# Reading a nanobody's grip on ThiS, one mutation at a time

## The surface under the binder

The target is the thiamine biosynthesis protein ThiS from Cyanobacteriota, a small sulfur carrier used in making vitamin B1. The stretch modelled here may be one domain of it.

Target sequence: MAEQEASTGVRVLMTVPQKQEWHCAGGRRVKDILQELQMNPEATIAIANGTLLTPDEVVPEGTELEIRSAVSGGCNHEMHQV

The binder is a nanobody, a single antibody domain that reaches its target mainly through three loops.

Starting binder sequence: QVQLVESGGGLVQPGGSLRLSCAASGFTFSDGIMGWFRQDPGKEREFVAALNLRYGPTAYADSVKGRFTISRDNAKNTLYLQMNNPKPEDTAVYYCARKVNTGPNTSPEAYDYWGQGTQVTVSS

A model of the two together, with the target as the first chain:
Amino acid sequence: MAEQEASTGVRVLMTVPQKQEWHCAGGRRVKDILQELQMNPEATIAIANGTLLTPDEVVPEGTELEIRSAVSGGCNHEMHQV
Amino acid sequence: QVQLVESGGGLVQPGGSLRLSCAASGFTFSDGIMGWFRQDPGKEREFVAALNLRYGPTAYADSVKGRFTISRDNAKNTLYLQMNNPKPEDTAVYYCARKVNTGPNTSPEAYDYWGQGTQVTVSS
């Protein structure tokens, strides 16, 4: 696990469409970071330290934030199922 | 019509610096992602750096982090690559590119528009 002692900002790690890393400002909500990266929050989930974060949670400076693809269509599936 | 025109390439000495420019036209310069790629003869294009023009996030290849800086001047519709402490391994043709697609993809296949390239040669 790499140390992040000198880091300011947030390292955003994503695997879709492929492995890549972006750097953006920290101290902001997950949904604000996703907007800056032009990602759809309904299609993604955010993970830090093995814990799912909600869109309203603030991501501290120095965080490694993992963004993964999410299946947001579960709501549609359940609503259509009768 | 989207046009990207690189300039500022040339010969640079070890320990020096060089700034590449990419003059852009034909689109709203405050939207989308622009980046720099480079290519050695006979090899595939390699990602160097990208900048989200609207919101500011950046990405850099590991080989250039801490030495190269991507930036822009919105008044001039110009993207820059500041190359500090260049190494012989940085010798390549450098391309400016623009990606209209949403999402943070750094693969060259995700980029829609390309400049003609500018040669950078780092003497050793």
């Amino acid at each position: 696990m790499a140390e992040q002692e000198a880091s300011t900002g947030v390292r955003v790690l994503m695997t879709v469409p492929q492995k890549q890393e972006w750097h953006c400002a920290g101290g902001r909500r997950v949904k604000d970071i996703l907007q800056e990266l032009q990602m759809n929050p309904e299609a993604t989930i955010a993970i830090a330290n093995g814990t799912l974060l909600t869109p309203d949670e603030v991501v501290p400076e120095g965080t490694e934030l993992e963004i993964r693809s999410a299946v947001s269509g579960g709501c549609n599936h359940e609503m259509h199922q009768v | 019509q989207v046009q990207l025109v690189e300039s500022g390439g040339g010969l640079v000495q070890p320990g020096g610096s060089l700034r590449l420019s990419c003059a852009a036209s034909g689109f709203t310069f405050s939207d989308g992602i622009m980046g720099w790629f480079r290519q050695d003869p006979g090899k595939e294009r390699e990602f160097v750096a990208a900048l989200n023009l609207r919101y500011g996030p950046t990405a850099y290849a590991d080989s250039v982090k801490g030495r190269f800086t991507i930036s822009r001047d919105n008044a001039k519709n110009t993207l820059y690559l500041q190359m500090n402490n260049p190494k012989p391994e940085d010798t390549a043709v450098y391309y400016c590119a623009r990606k209209v697609n949403t999402g943070p993809n750094t693969s060259p296949e995700a980029y829609d528009y390309w400049g003609q390239g500018t040669q950078v040669t780092v003497s050793s």

Residues are numbered straight along each chain, not by an antibody scheme. Everything below is computed: the structures are models, and each verdict on binding rests on a predicted estimate of the interface, not a measurement.

The binder covers a strand of the target running from Met14 to Cys24, plus the side of a helix carrying Ile33, Glu36 and Leu37. The strand's centrepiece is Trp22, a broad aromatic surface. Around it lie greasy patches (Met14, Leu37), polar glutamines (Gln18, Gln20, Gln38) and charges (Glu21, Glu36, Arg28).

In the starting model, the binder's Ile33 (first loop), Ala50, Pro57 and Ala59 (second loop) and Pro104 (third loop) all rest against target Trp22. The binder's Tyr55 lies on target Glu36, its Thr58 pairs backbone to backbone with target His23, and its framework Lys65 forms a salt bridge with target Glu21. What happens when these positions, or their neighbours, change? Each trial alters one residue of the best design so far, called the parent.

## The third loop along Pro17, Gln18 and Gln20

Trial 1. Would the serine 107 to valine variant be a stronger or a weaker candidate for binding the target?

Prediction: Weaker, it seems, so the parent stays. Ser107 sits late in the binder's third loop, where it only grazes target Gln18. With valine, the model no longer settles on a trustworthy placement. A likely reason is that valine is bulkier and greasy, a poor neighbour for a polar glutamine.

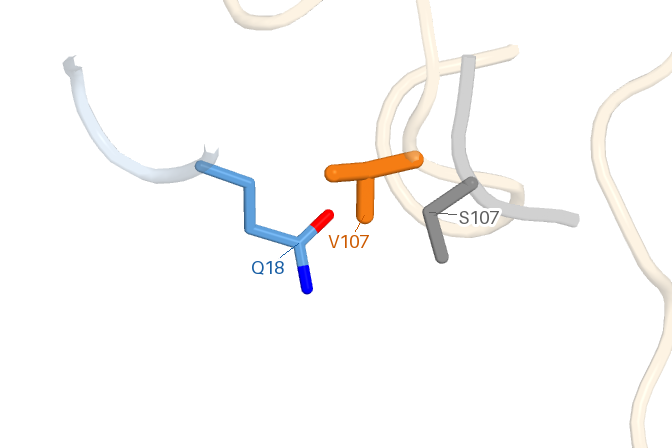
Serine 107 to valine beside target Gln18, with the old side chain in gray, the new one in orange and the target's residue in blue. Here and below, any dashes link polar atoms that lie close in one sampled model; the text follows the consensus of the predictions, so the two can differ.

Trial 2. With respect to the target, does the proline 104 to phenylalanine variant bind more tightly than the parent?

Prediction: No; binding is weaker, and the parent is kept. Pro104 touches target Met14, Trp22 and Met39, while its backbone hydrogen-bonds to target Gln20. The phenylalanine variant has no reliable modelled pose in which to look for those contacts. Perhaps the much larger ring does not fit the space that the compact proline fills.

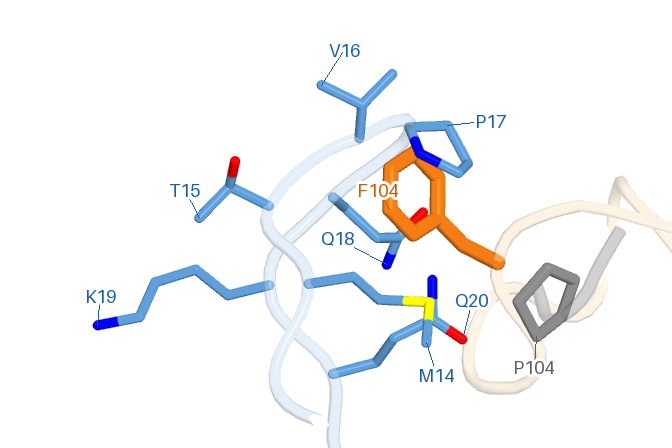
Proline 104 to phenylalanine, laid onto the earlier design's pose, with the target strand from Met14 to Gln20.

Trial 3. Predict the direction in which asparagine 105 to tyrosine shifts affinity for the target.

Prediction: Downward; affinity likely drops, and the mutation is not carried forward. Asn105 is the next residue along the third loop and lies against target Pro17. Once tyrosine replaces it, the predicted complex loses its definition. Tyrosine is far larger than asparagine, so crowding is a reasonable guess, though there are no dependable new contacts to confirm it.

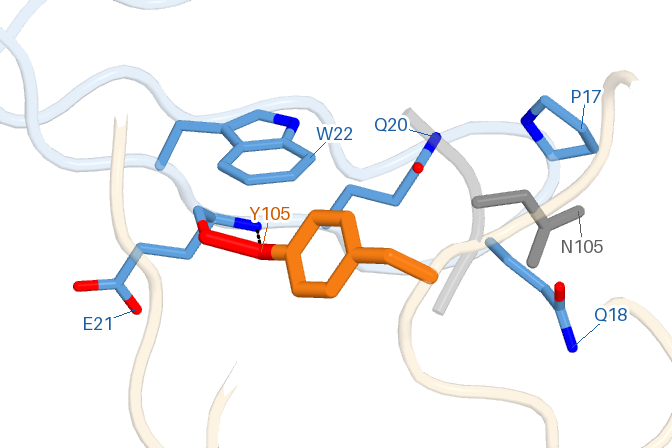
Asparagine 105 to tyrosine near target Pro17, Gln18, Gln20, Glu21 and Trp22.

## The second and third loops, from Glu36 to His23

Trial 4. Does the tyrosine 55 to aspartate variant retain less affinity for the target than the parent?

Prediction: Yes, it retains less, and the parent remains. Tyr55, in the binder's second loop, lays its aromatic ring on target Glu36. The aspartate variant yields no pose worth trusting. The chemistry offers a plausible reason: aspartate gives up the ring and brings a negative charge towards a residue that is already negative.

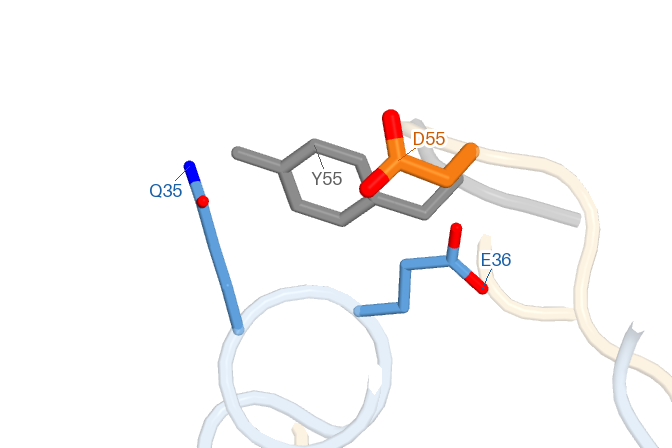
Tyrosine 55 to aspartate, laid onto the earlier design's pose, near target Gln35 and Glu36.

Trial 5. I'd welcome your opinion on whether glycine 103 to lysine pushes the affinity of the binder up or down.

Prediction: Up, and by a large margin, so this variant becomes the new parent. The puzzle is that Lys103 itself does little: glycine skimmed target Leu37 and Gln38, and lysine merely skims Gln38. Nearby, the backbone of binder Asn105 gains a hydrogen bond to target Gln20, while Pro57 loses its contact with Trp22 and Pro104 its contact with Met39. These modest exchanges do not account for so big a gain. One possibility is that replacing flexible glycine steadies the loop.

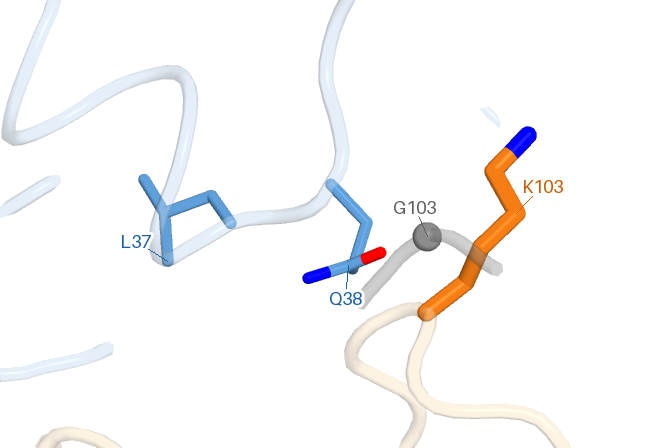
Glycine 103 to lysine beside target Leu37 and Gln38.

Trial 6. Is threonine 58 to proline likely to strengthen binding?

Prediction: No, it probably weakens it, and severely; the parent is unchanged. Thr58 joins the target through its backbone, which hydrogen-bonds to the backbone of His23. With proline there, the model cannot place the binder with confidence. Proline lacks the backbone hydrogen that other residues carry and restricts the chain's shape, so it may well disrupt this pairing.

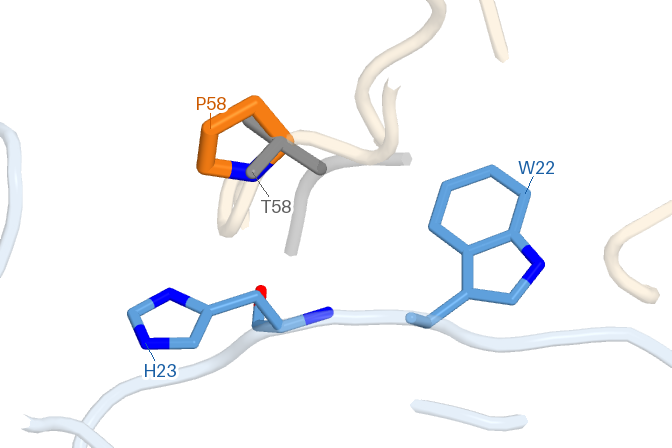
Threonine 58 to proline, laid onto the earlier design's pose, near target Trp22 and His23.

## Proline 104 and the edge near Gln38

Trial 7. Would the proline 104 to glycine variant be a stronger or a weaker candidate for binding the target?

Prediction: Weaker, it seems, and by a wide margin, so the parent holds. In this parent, Pro104 rests on target Met14, Trp22 and Leu37 and keeps its backbone hydrogen bond to Gln20. Glycine leaves the complex without a convincing pose. It has no side chain to cover those greasy residues and it loosens the backbone, either of which could explain the fall.

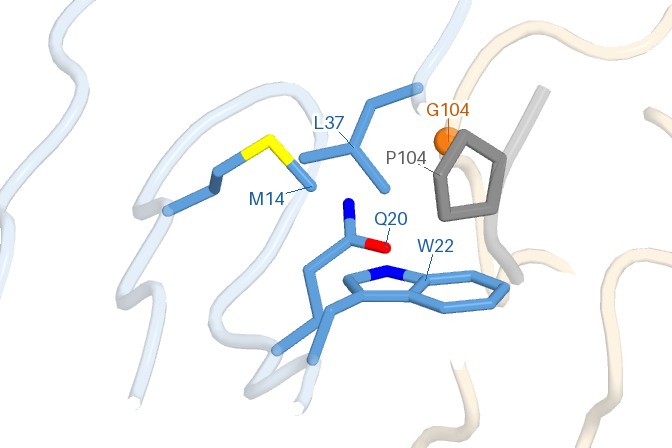
Proline 104 to glycine near target Met14, Gln20, Trp22 and Leu37.

Trial 8. With respect to the target, does the lysine 103 to leucine variant bind more tightly than the parent?

Prediction: No, binding is essentially unchanged, and lysine stays in the parent. Lys103 lightly meets target Gln38; leucine lightly meets both Gln38 and Leu37. Swapping a charged side chain for a greasy one makes no clear difference, which suggests that lysine's charge is not what matters here.

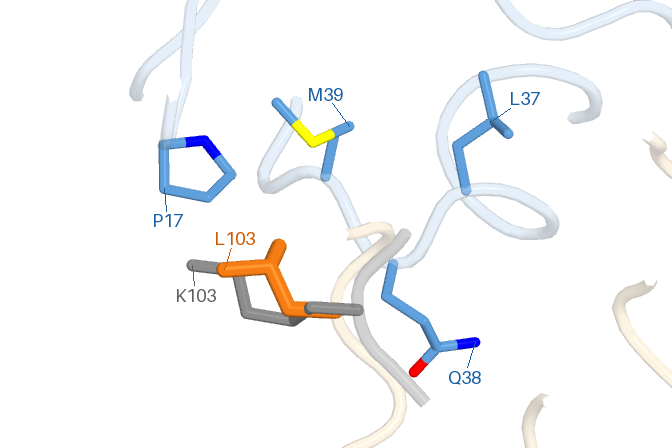
Lysine 103 to leucine near target Pro17, Leu37, Gln38 and Met39.

Trial 9. Predict the direction in which tyrosine 55 to arginine shifts affinity for the target.

Prediction: Downward; affinity likely drops, and the parent keeps its tyrosine. Arginine still lies against target Glu36, as tyrosine does, and its positive charge might seem welcome there. But no salt bridge appears in the model, and the new charge sits close to target Arg28, which is also positive. That repulsion, together with the lost aromatic ring, may explain the result.

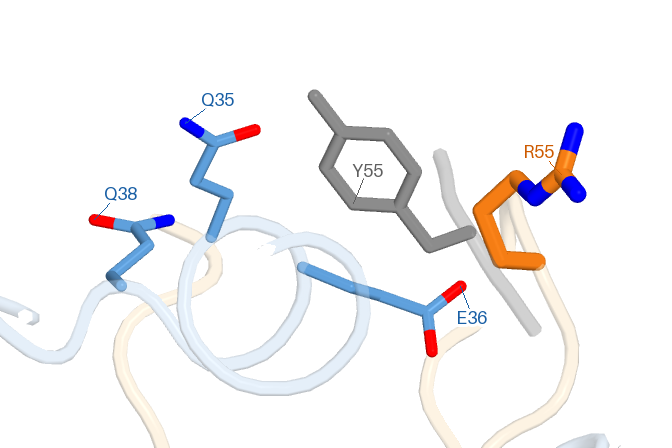
Tyrosine 55 to arginine near target Gln35, Glu36 and Gln38.

Trial 10. Does the threonine 102 to phenylalanine variant retain less affinity for the target than the parent?

Prediction: No, it retains about the same, and the parent goes on unchanged. Thr102, in the third loop, both touches target Gln38 and hydrogen-bonds to it. Phenylalanine keeps the touch and gives up the bond. Perhaps the larger ring's surface makes up for the missing hydrogen bond, or perhaps that bond counts for little.

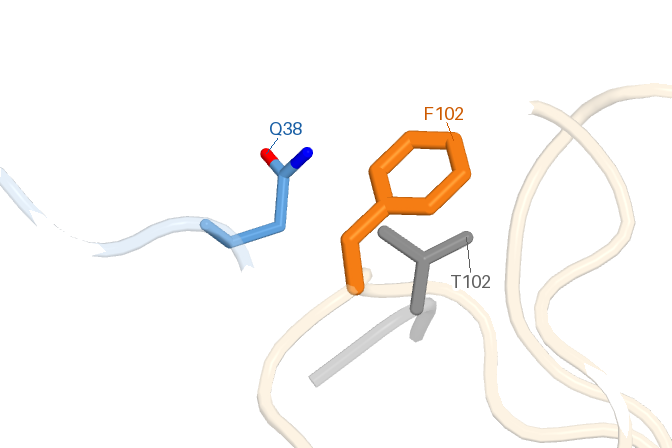
Threonine 102 to phenylalanine against target Gln38.

Trial 11. I'd welcome your opinion on whether proline 104 to isoleucine pushes the affinity of the binder up or down.

Prediction: Down, and far down; the parent keeps proline. The residue being replaced covers target Met14, Trp22 and Leu37, and isoleucine is greasy enough to suit all three. Even so, no credible arrangement of the two proteins emerges. Greasiness alone seems insufficient; the rigid shape that proline gives the loop may matter too.

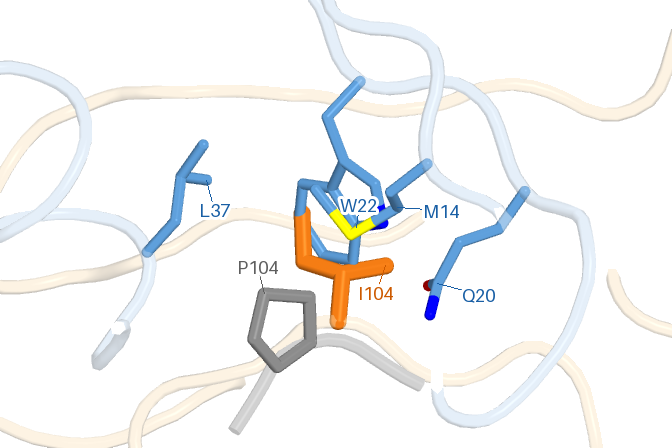
Proline 104 to isoleucine, laid onto the earlier design's pose, near target Met14, Gln20, Trp22 and Leu37.

Trial 12. Is proline 104 to valine likely to strengthen binding?

Prediction: No, it probably weakens it, again by a large amount, and the parent stands. Valine is closer to proline in size than isoleucine is, and still greasy, yet the modelled pose again becomes unreliable. The same inference fits: what valine cannot copy is proline's closed ring, which holds the backbone stiff.

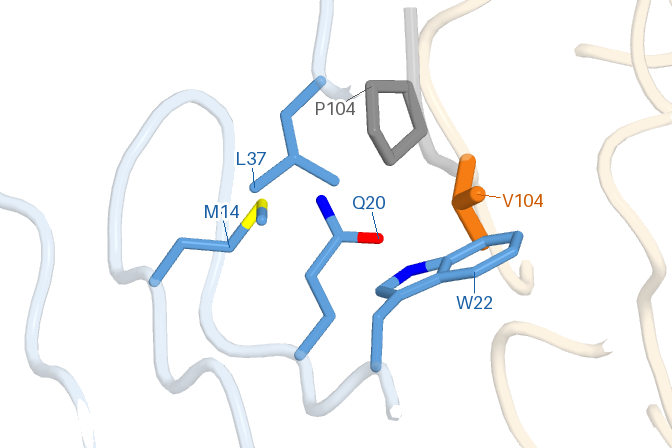
Proline 104 to valine, laid onto the earlier design's pose, near target Met14, Gln20, Trp22 and Leu37.

## Around Gln18, Gln20 and Trp22

Trial 13. Would the serine 107 to glycine variant be a stronger or a weaker candidate for binding the target?

Prediction: Weaker, it seems, and much weaker, so the parent is retained. In this parent, Ser107 hydrogen-bonds to target Gln18; glycine only skims Pro17. The whole binder also shifts. Binder Ile33 now reaches target Gln38, and the backbones of Arg45 and Phe47 bond to Gln18, but Thr102 loses its bond to Gln38, and Pro104 loses both Met14 and its backbone bond to Gln20. Glycine's added flexibility may help the loop slip out of place.

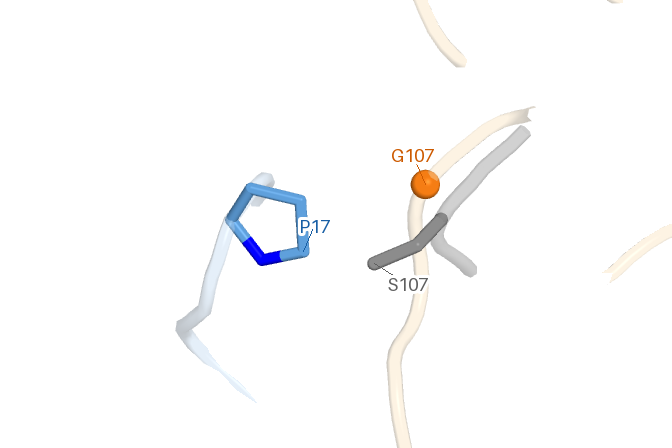
Serine 107 to glycine near target Pro17, with the old binder laid onto the new pose.

Trial 14. With respect to the target, does the asparagine 105 to proline variant bind more tightly than the parent?

Prediction: No; binding is far weaker, and asparagine remains in the parent. Asn105 now holds the target twice: its side chain hydrogen-bonds to Gln18 and its backbone to Gln20. The proline variant has no well-defined pose. Proline lacks asparagine's polar side chain and constrains the backbone, so both bonds are plausibly at risk.

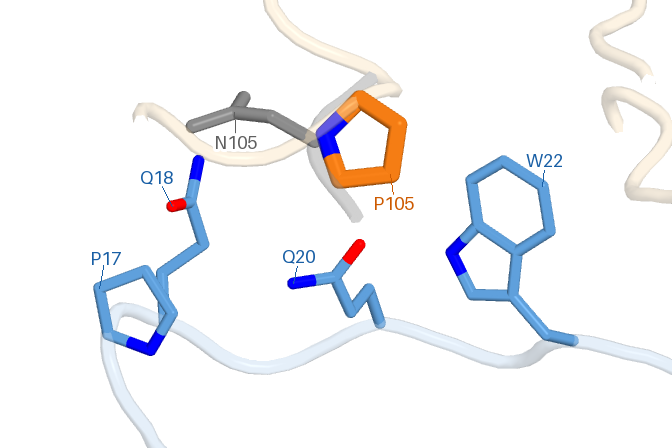
Asparagine 105 to proline, laid onto the earlier design's pose, near target Pro17, Gln18, Gln20 and Trp22.

Trial 15. Predict the direction in which alanine 50 to serine shifts affinity for the target.

Prediction: Downward; affinity likely drops, and steeply, leaving the parent as it was. Ala50, at the start of the second loop, sits against target Trp22. Serine adds only a small polar group, yet the model loses its confident fit. Polarity against a greasy aromatic surface is a possible reason, but so large a fall from so small a change is not fully explained by the contacts.

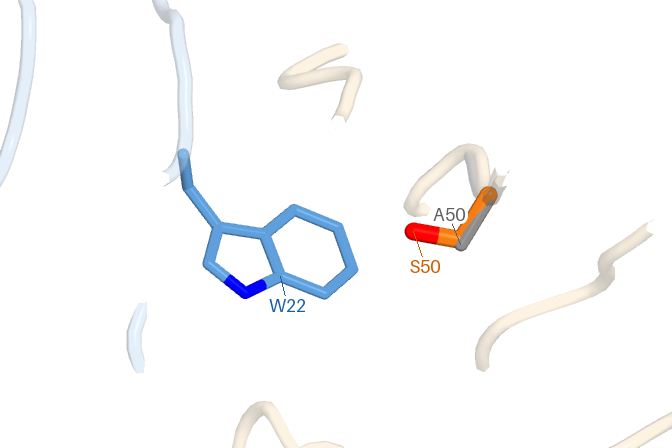
Alanine 50 to serine, laid onto the earlier design's pose, against target Trp22.

Trial 16. Does the alanine 50 to phenylalanine variant retain less affinity for the target than the parent?

Prediction: Yes, it retains much less, and the parent keeps alanine. Phenylalanine is greasy and aromatic, so it might look like a good partner for target Trp22. The model nevertheless finds no secure placement. Size is the likely problem: a large ring probably cannot occupy the spot that alanine's single methyl group fills.

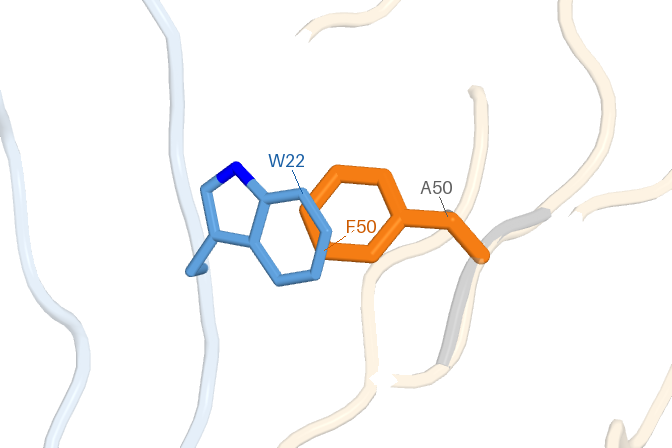
Alanine 50 to phenylalanine, laid onto the earlier design's pose, against target Trp22.

Trial 17. I'd welcome your opinion on whether threonine 106 to isoleucine pushes the affinity of the binder up or down.

Prediction: Up, plainly, and isoleucine 106 joins the parent. Thr106 makes only glancing contact with target Gln20 and Trp22. Isoleucine settles firmly against Gln18 and Gln20 instead. Its larger greasy side chain probably buries more surface, covering the carbon-rich parts of the two glutamines.

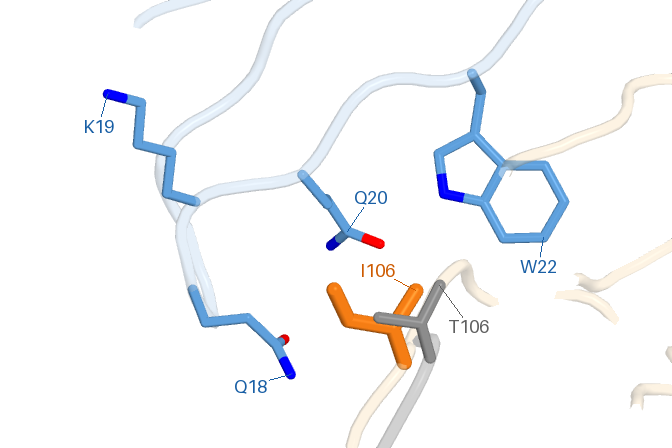
Threonine 106 to isoleucine near target Gln18, Lys19, Gln20 and Trp22.

Trial 18. Is proline 57 to tyrosine likely to strengthen binding?

Prediction: Yes, likely, by a clear margin, and tyrosine 57 is carried forward in the new parent. In the second loop, Pro57 touches only target Cys24. Tyrosine spreads across Trp22, Cys24, Ile33, Glu36 and Leu37 of the target, and adds a hydrogen bond to Glu36. A broad aromatic side chain with a polar end appears well suited to a site that is greasy with an acid at its edge.

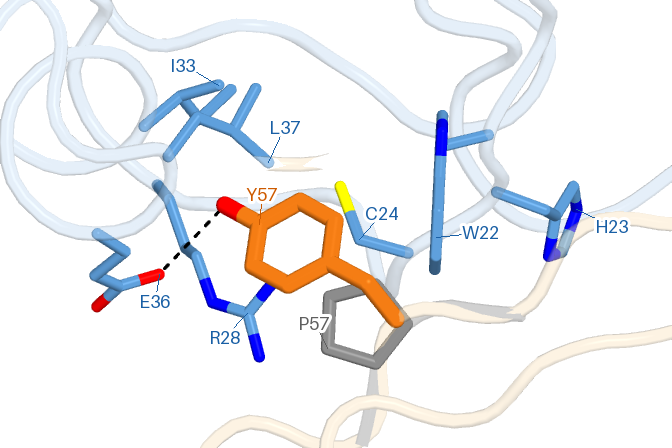
Proline 57 to tyrosine near target Trp22, His23, Cys24, Arg28, Ile33, Glu36 and Leu37.

Trial 19. Would the serine 107 to alanine variant be a stronger or a weaker candidate for binding the target?

Prediction: Neither; it seems equivalent, and the parent keeps serine. Ser107 hydrogen-bonds to target Gln18, while alanine merely grazes it. Losing that bond costs little in the prediction, so the bond itself is probably not essential. Alanine stays small like serine, without valine's bulk or glycine's extra flexibility.

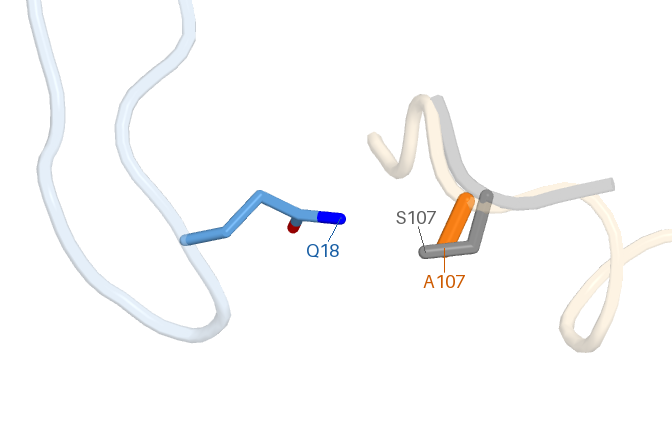
Serine 107 to alanine beside target Gln18.

## The design that emerges

The best design is the parent left standing after the last trial. It differs from the start by lysine 103, isoleucine 106 and tyrosine 57, and it is predicted to be a far stronger candidate than the starting binder, with a confident modelled interface.

Final binder sequence: QVQLVESGGGLVQPGGSLRLSCAASGFTFSDGIMGWFRQDPGKEREFVAALNLRYGYTAYADSVKGRFTISRDNAKNTLYLQMNNPKPEDTAVYYCARKVNTKPNISPEAYDYWGQGTQVTVSS

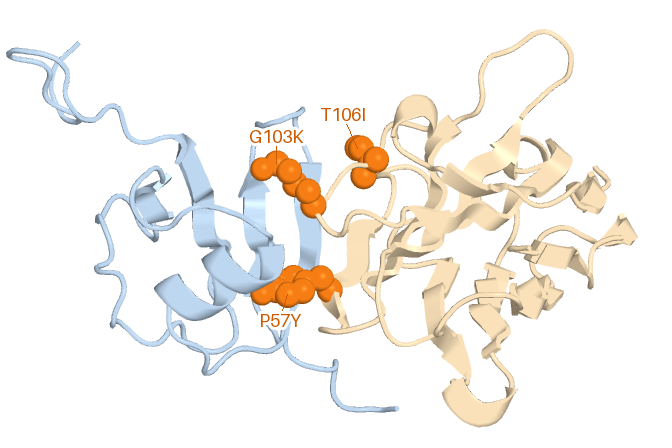
The whole final complex, with the target in pale blue, the binder in pale orange and the side chains that differ from the start as orange spheres.

## What this surface asks of a binder

The predictions favor a binder that closes over target Trp22 with small, well-shaped residues and spreads larger ones around it. Position 50 calls for alanine: both a polar serine and a bulky phenylalanine fare much worse. Position 104 calls for proline, since phenylalanine, glycine, isoleucine and valine all lose ground. Binder Ile33 and Ala59 also touch Trp22, but they are untested.

Beside the helix, a large aromatic residue with a polar end is favored at position 57, where it reaches both the greasy residues and Glu36. Position 55 also favors tyrosine; a negative charge there faces Glu36, and a positive one comes close to Arg28.

Along the glutamines, position 106 gains from a greasy, branched side chain. Position 105 favors asparagine over tyrosine or proline. Position 107 tolerates serine or alanine, but not valine or glycine, so small but not absent is the safest reading. Position 103 favors lysine over glycine, and leucine does as well as lysine, though the reason remains uncertain. Position 102 accepts threonine or phenylalanine.

Finally, protect the backbone pairing at position 58, where proline is strongly disfavored. The salt bridge from binder Lys65 to target Glu21 persists in the final model and seems sensible to keep, though no trial tests it. Above all, avoid loosening the third loop with glycine at 104 or 107, and avoid forcing bulk into the tight places at 50 and 104.